Mutations in a nanobody designed against a DNA ligase BRCT domain

The target was the BRCT domain of DNA ligase from Lawsonia intracellularis. The site comprised two helical stretches and their adjoining loops, one stretch rich in charged residues and the other, near the C-terminus, largely hydrophobic.

Target sequence: TTKGFFTGKKLLFTGTLERPRAEMKRLAEEAGAIVMTGISHKLDYVIAGKNPGSKLNKAQELHISILDEPTFLQKLLIVL

Starting nanobody: DVQLVESGGGLVQAGGSLRLSCAASGFTFSDYIMYWGRQAPGKGREWVSGILDDGSATAYASSVKGRFTISRDNAKNTLYLQMNNLKPEDTALYYCARAAGAGYYGPRFRPAHWGQGTQVTVSS

Structure prediction before any mutation:
């Protein structure tokens, strides 16, 4: 079974992204990620665009890893 | 029906270069992440490189990084792999592959989404 970097990971998108949010969700889910709708300690990554607001602050308080959009897209391509 | 047709392989001496092409049809090429993979004799399939749907990001296996360059031309529905400084260990059947579509397959490197391949043989 082939795995990507995000296979099985729980992700949240926040802020304004260059790509449409629906497209980003589709790419993440096709890579085997679980896209969540709210901030919680269960998240593996927050993908933060511009002006992410209070969700970024809460992610930092919960010590959740934060990636920007370019980094997310590059890691999306990795096959392990 | 999805079709991927690789070309550009051949016999080349170590240190040489080849450029592979993959002609895609039967789907909207510009909507999909694309991969190159390879299979050496007696070994399993190995991911080589990937490229986003719009070409804005690329990734490479450590064994080829710095030597191989993936690219795409969405107007021509064609994927490319420029291979420089080839080594005998690069000898393999090279395949292009389409990432799985939404709701049908996961992000997997599978035969159902890859071509028949083009042989690259690097002599010492």

All structures were computed, and every statement about binding rests on a prediction rather than a measurement. Residues are numbered sequentially along each chain, not by an antibody scheme. Each design was made from, and compared with, the best one so far, called the reference.

In the starting model, binder I33, L52 and A59 surrounded target L77, with L52 also reaching target L73. Binder Y35 lay against target V79, and framework W47 against target I78 and V79. Binder D53 and D54 formed salt bridges with target R19, although D53 also sat near the like charge of target E23.

The first design combined D31Y in CDR1, I51P in CDR2 and G101D in CDR3, and ranked far worse. The original residues had only grazed target R26, L77 and E30, respectively, and the mutant could not be placed reliably. Proline may have distorted the start of CDR2, or the new aspartate may have been repelled by target E30, but the effects could not be separated.

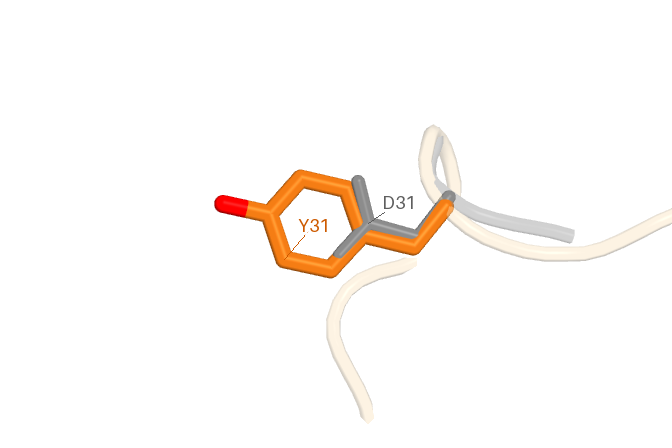
Binder mutation D31Y, with the old side chain gray and the new one orange; target residues, blue in close-ups, are too distant to appear here. Only one of the repeated predictions is pictured each time, with dashes for its possible hydrogen bonds; some don't hold up in repeat predictions, and the text doesn't count them.

L52F, S56P and T58I, all in CDR2, were together predicted to bind far worse. Binder L52 had rested on target L73 and L77, while S56 had brushed target R19, and T58 target Q74 and L77. No dependable complex emerged. A ring may have fitted the leucine's space poorly, or proline may have bent the loop.

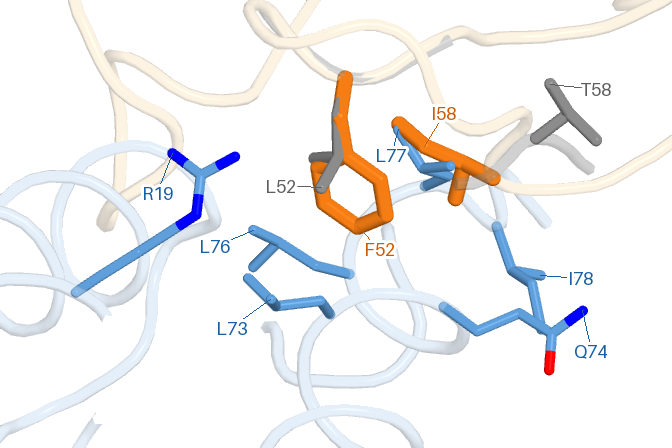
L52F and T58I, with target R19, L73, Q74 and L77.

A design carrying G50L in CDR2 with P107M and R108Y in CDR3 also ranked far worse. Binder G50 had made marginal contact with target L77, and R108 with target T1 and T2, while P107 had no lasting partner. The new binding mode was uncertain, and no single mutation could be blamed.

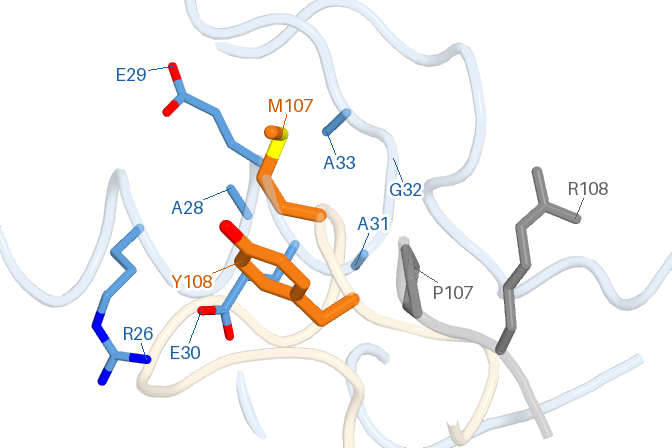
P107M and R108Y, with target R26, E29, E30 and A31.

G50F alone ranked far worse. Glycine had sat just within reach of target L77, and with phenylalanine the nanobody had no well-defined position. Although an aromatic ring can pack well against leucine, there was probably no room for one here.

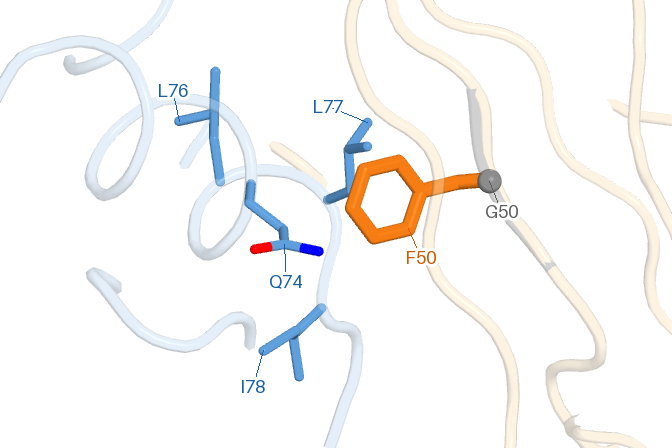
G50F, with target Q74, L76, L77 and I78.

G50Y was likewise predicted to bind far worse. Its contacts near target L77 could not be assigned. Tyrosine adds a hydroxyl to the same ring, so it would not be expected to relieve crowding.

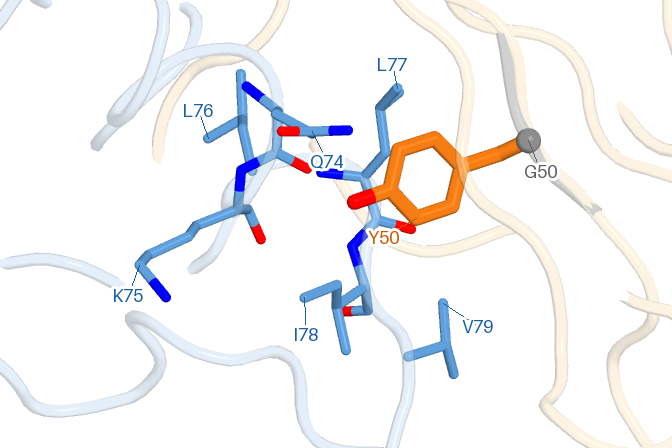
G50Y, with the target stretch from Q74 to V79.

With G50V, the design again ranked far worse and had no reliable placement. Since even this smaller, branched side chain was not tolerated, the value of glycine probably lay in leaving space for target L77 among the neighbouring binder residues.

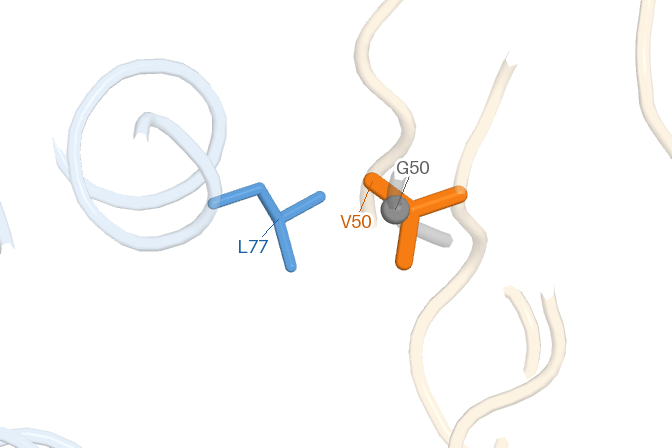
G50V, with target L77.

Y35I in CDR1 ranked about the same and was not carried forward. Isoleucine lost the tyrosine's contact with target V79, while the nanobody shifted and brought its A57 against target L73. One hydrophobic contact may have compensated for the other.

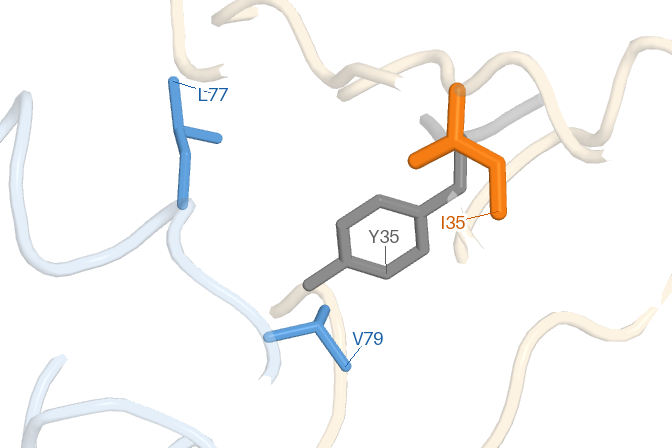
Y35I, with target L77 and V79.

The single mutation I51F was predicted to bind far worse. Isoleucine had hardly touched target L77, and the mutant complex was uncertain, so contacts did not explain the loss. This position usually faces the nanobody core, where a larger residue could disturb the support for CDR2.

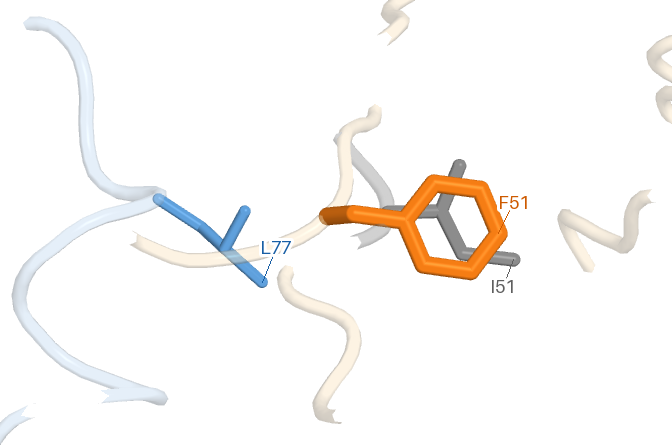
I51F, with target L77.

Combining G50V with the CDR3 mutations A102I and F109P gave a design that ranked far worse. The original residues had lightly touched target L77, E30 and T2, respectively, and no trustworthy arrangement replaced them. G50V had caused a large loss by itself, so little could be inferred about the other two.

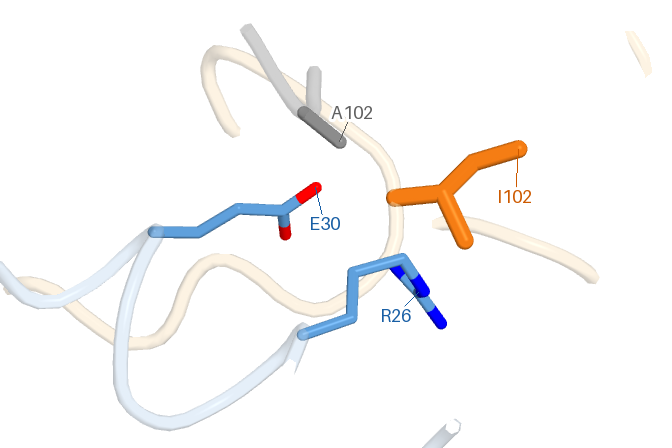
A102I, with target R26 and E30.

I51R, D53K and R108W together ranked worse, and the geometry of the complex was unresolved. Binder I51 and R108 had been peripheral to the interface, but D53 had paired with target R19. Lysine would turn that attraction into repulsion, a plausible cause that this design did not isolate.

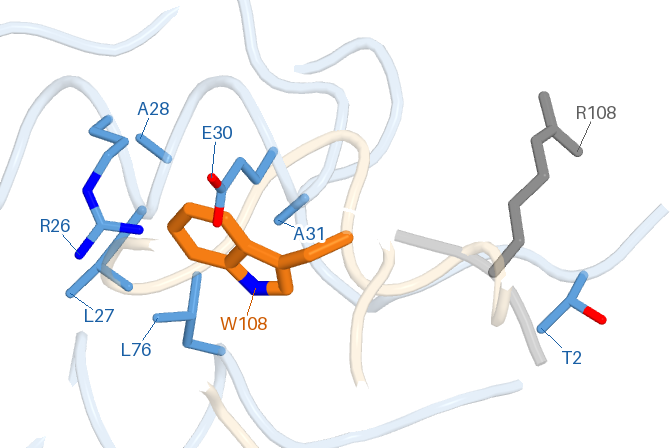
R108W, with target T2, R26, L27, E30 and L76.

A59Y in CDR2 was predicted to bind far worse. The alanine methyl group had lain against target L77, whereas the tyrosine variant could not be positioned with confidence. As at binder position 50, the space beside this leucine appeared too tight for a ring.

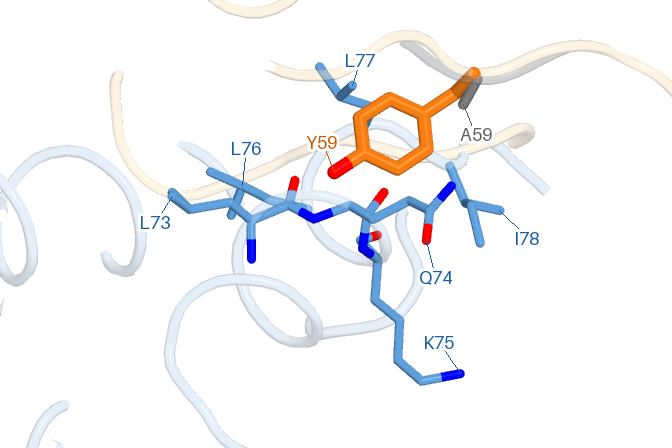
A59Y, with target L73, Q74, L77 and I78.

L52N also ranked far worse. Leucine had covered target L73 and L77, and asparagine yielded no convincing complex. Because the two side chains are similar in size, the loss pointed to a need for a nonpolar surface against the target leucines.

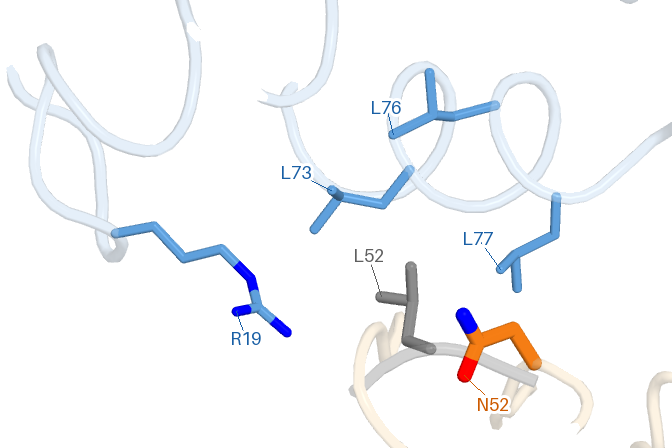
L52N, with target R19, L73, L76 and L77.

The combination of L52F, A59M and G101V was predicted to bind worse. It enlarged two residues resting on target L77 and a glycine that skimmed target E30, and the new contacts could not be established. Staying hydrophobic was apparently insufficient when size and shape changed, though the individual contributions were unknown.

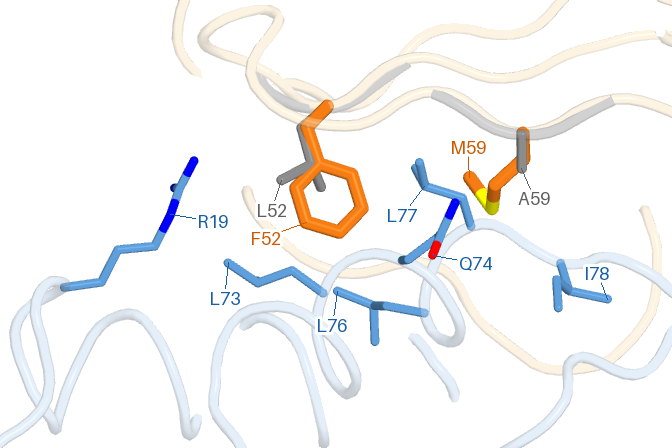
L52F and A59M, with target R19, L73, L77 and I78.

D31T in CDR1, with G106K and F109G in CDR3, ranked better, and this design became the reference. Binder D31 had grazed target R26, F109 had grazed target T2, and G106 had no regular partner. None of the replacements touched the target consistently, but binder A57 now lay against target L73. The benefit was therefore probably indirect, perhaps through loop shape or charge, and could not be assigned to one mutation.

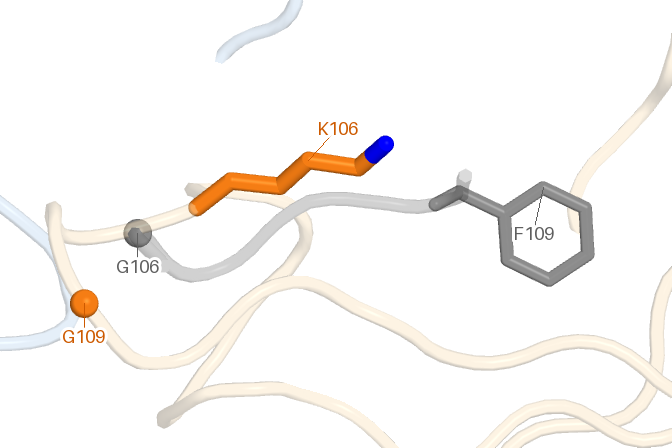
G106K and F109G, with no target residue near enough to be drawn.

On this background, A57V in CDR2 was predicted to bind far better and was kept in the new reference. Alanine had reached only target L73, whereas valine contacted target L73, Q74 and L77. Its extra methyl groups probably filled space at the edge of the hydrophobic patch. The nanobody also shifted: its T31 gained a backbone hydrogen bond to target R26, its Y32 met target E30, and its I33 met target L27. Binder L52 lost a contact with target R19, and binder D53 was no longer close to the like charge of target E23. These wider changes may have contributed to the gain.

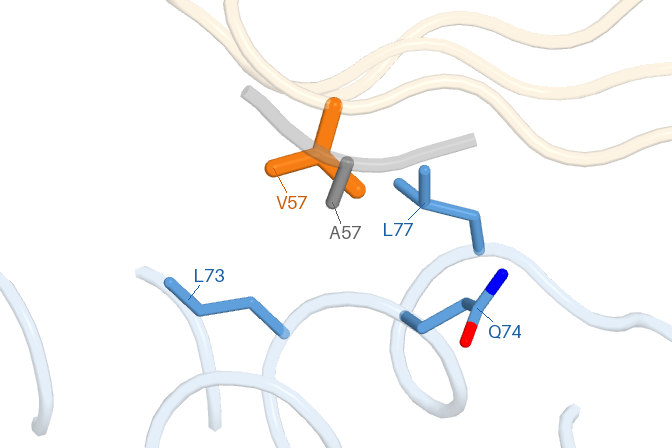
A57V, with target L73, Q74 and L77.

D53Q, A102E and P107Y together ranked worse than this reference. Binder D53 had formed salt bridges with target R19 and R26 and rested on target L27, but neutral glutamine only brushed target L27 and E30. Neither new CDR3 residue held a contact. In the shifted complex, binder S56 hydrogen-bonded to target R19, and binder G109 made backbone hydrogen bonds with target G4 and E30. These apparently did not offset the loss of the salt bridges and of the recently gained contacts of binder T31, Y32 and I33.

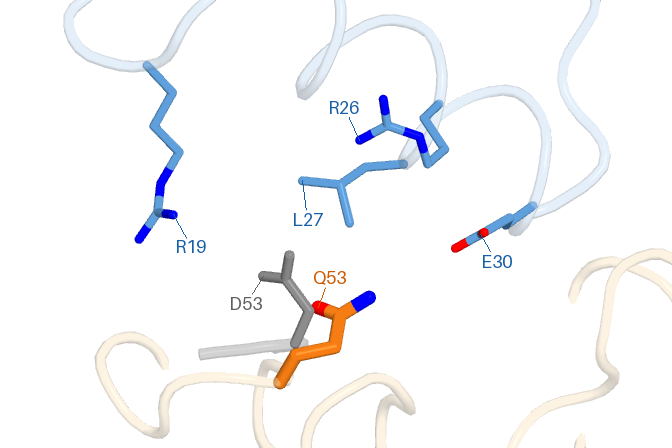
D53Q, with target R19, R26, L27 and E30.

D53E alone was predicted to bind worse. Glutamate kept the salt bridge to target R26, but lost target R19 and L27 and approached the negative charge of target E30. The nanobody moved, gaining the hydrogen bond from its S56 to target R19 and losing the same CDR1 contacts. Side-chain length thus seemed to matter as well as charge.

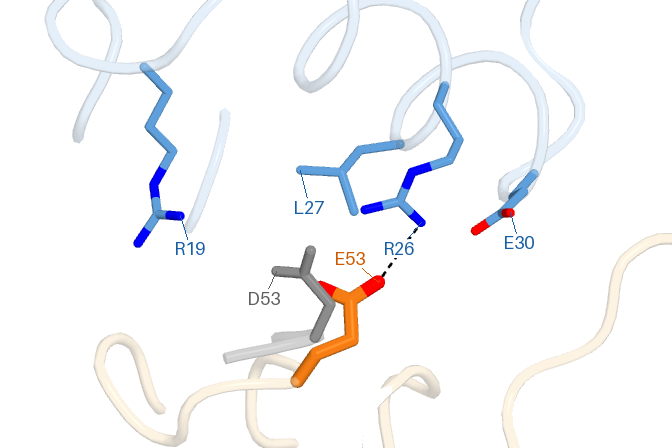
D53E, with target R19, R26, L27 and E30.

A design joining D53P to the reversions T31D and G109F ranked far worse. Proline lost all the aspartate's contacts, D31 lacked the hydrogen bond to target R26, and F109 only skimmed the target's N-terminal region and G32. As the nanobody shifted, its S56 bonded to target R19, but its Y32 and I33 lost contacts with target E30, and its L52 left target L27. Removal of the salt bridges was a likely cause, though the reversions may have added to it.

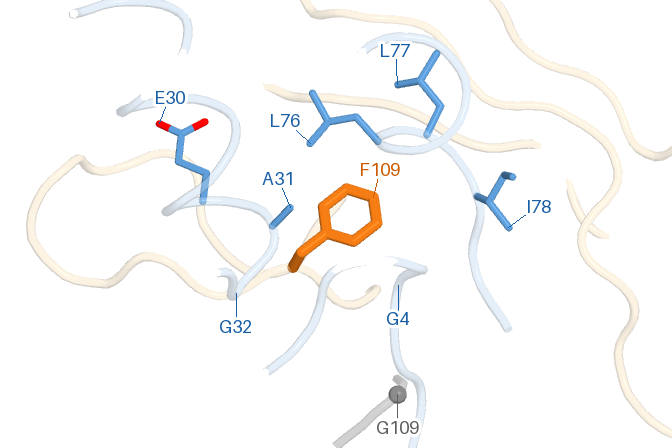
G109F, with target G4, E30, A31 and G32.

R108Y in CDR3 was predicted to bind worse and was not kept. Arginine had no persistent contact in the reference, and tyrosine made only a glancing one with target T1, so the contacts did not explain the result.

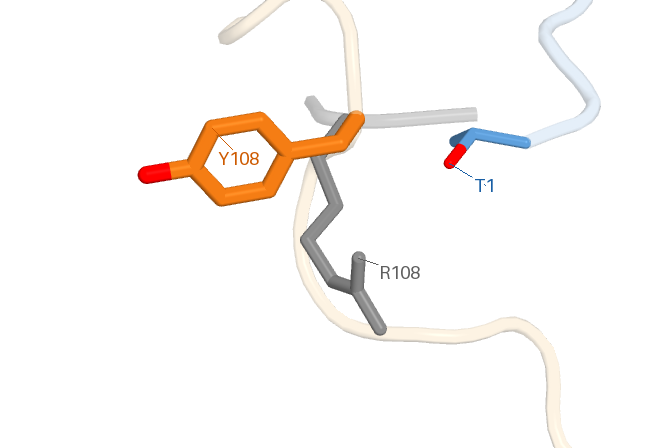
R108Y, with target T1.

The best design overall carried D31T, A57V, G106K and F109G. It ranked far better than the starting nanobody, and its interface was modelled with confidence.

Final nanobody: DVQLVESGGGLVQAGGSLRLSCAASGFTFSTYIMYWGRQAPGKGREWVSGILDDGSVTAYASSVKGRFTISRDNAKNTLYLQMNNLKPEDTALYYCARAAGAGYYKPRGRPAHWGQGTQVTVSS

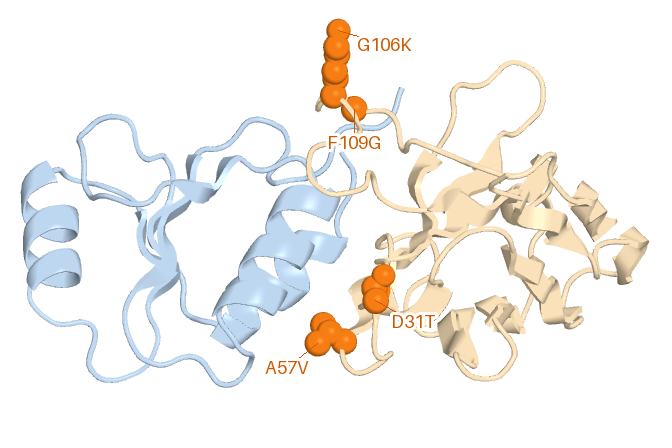
The whole final complex, with the target pale blue, the binder pale orange and side chains that differ from the start as orange spheres.

The predictions favored a close hydrophobic fit around target L73, L77, I78 and V79, supplied by binder I33, Y35, W47, L52, V57 and A59. Valine at binder position 57 gave the only gain traceable to one mutation, while position 35 tolerated isoleucine. On the charged side of the site, they favored a short acidic residue, binder D53, bridging target R19 and R26, with binder D54 also paired to R19. Binder T31, Y32, I33 and A99 completed the interface along target R26, L27 and E30 through packing and backbone hydrogen bonds. The changes predicted to weaken binding, and so to be avoided, were adding a side chain at binder G50, placing a ring at I51 or A59, making L52 polar, lengthening D53 and replacing R108 with tyrosine. Designs that removed the negative charge of D53 or introduced proline into CDR2 also ranked worse, although always alongside other mutations.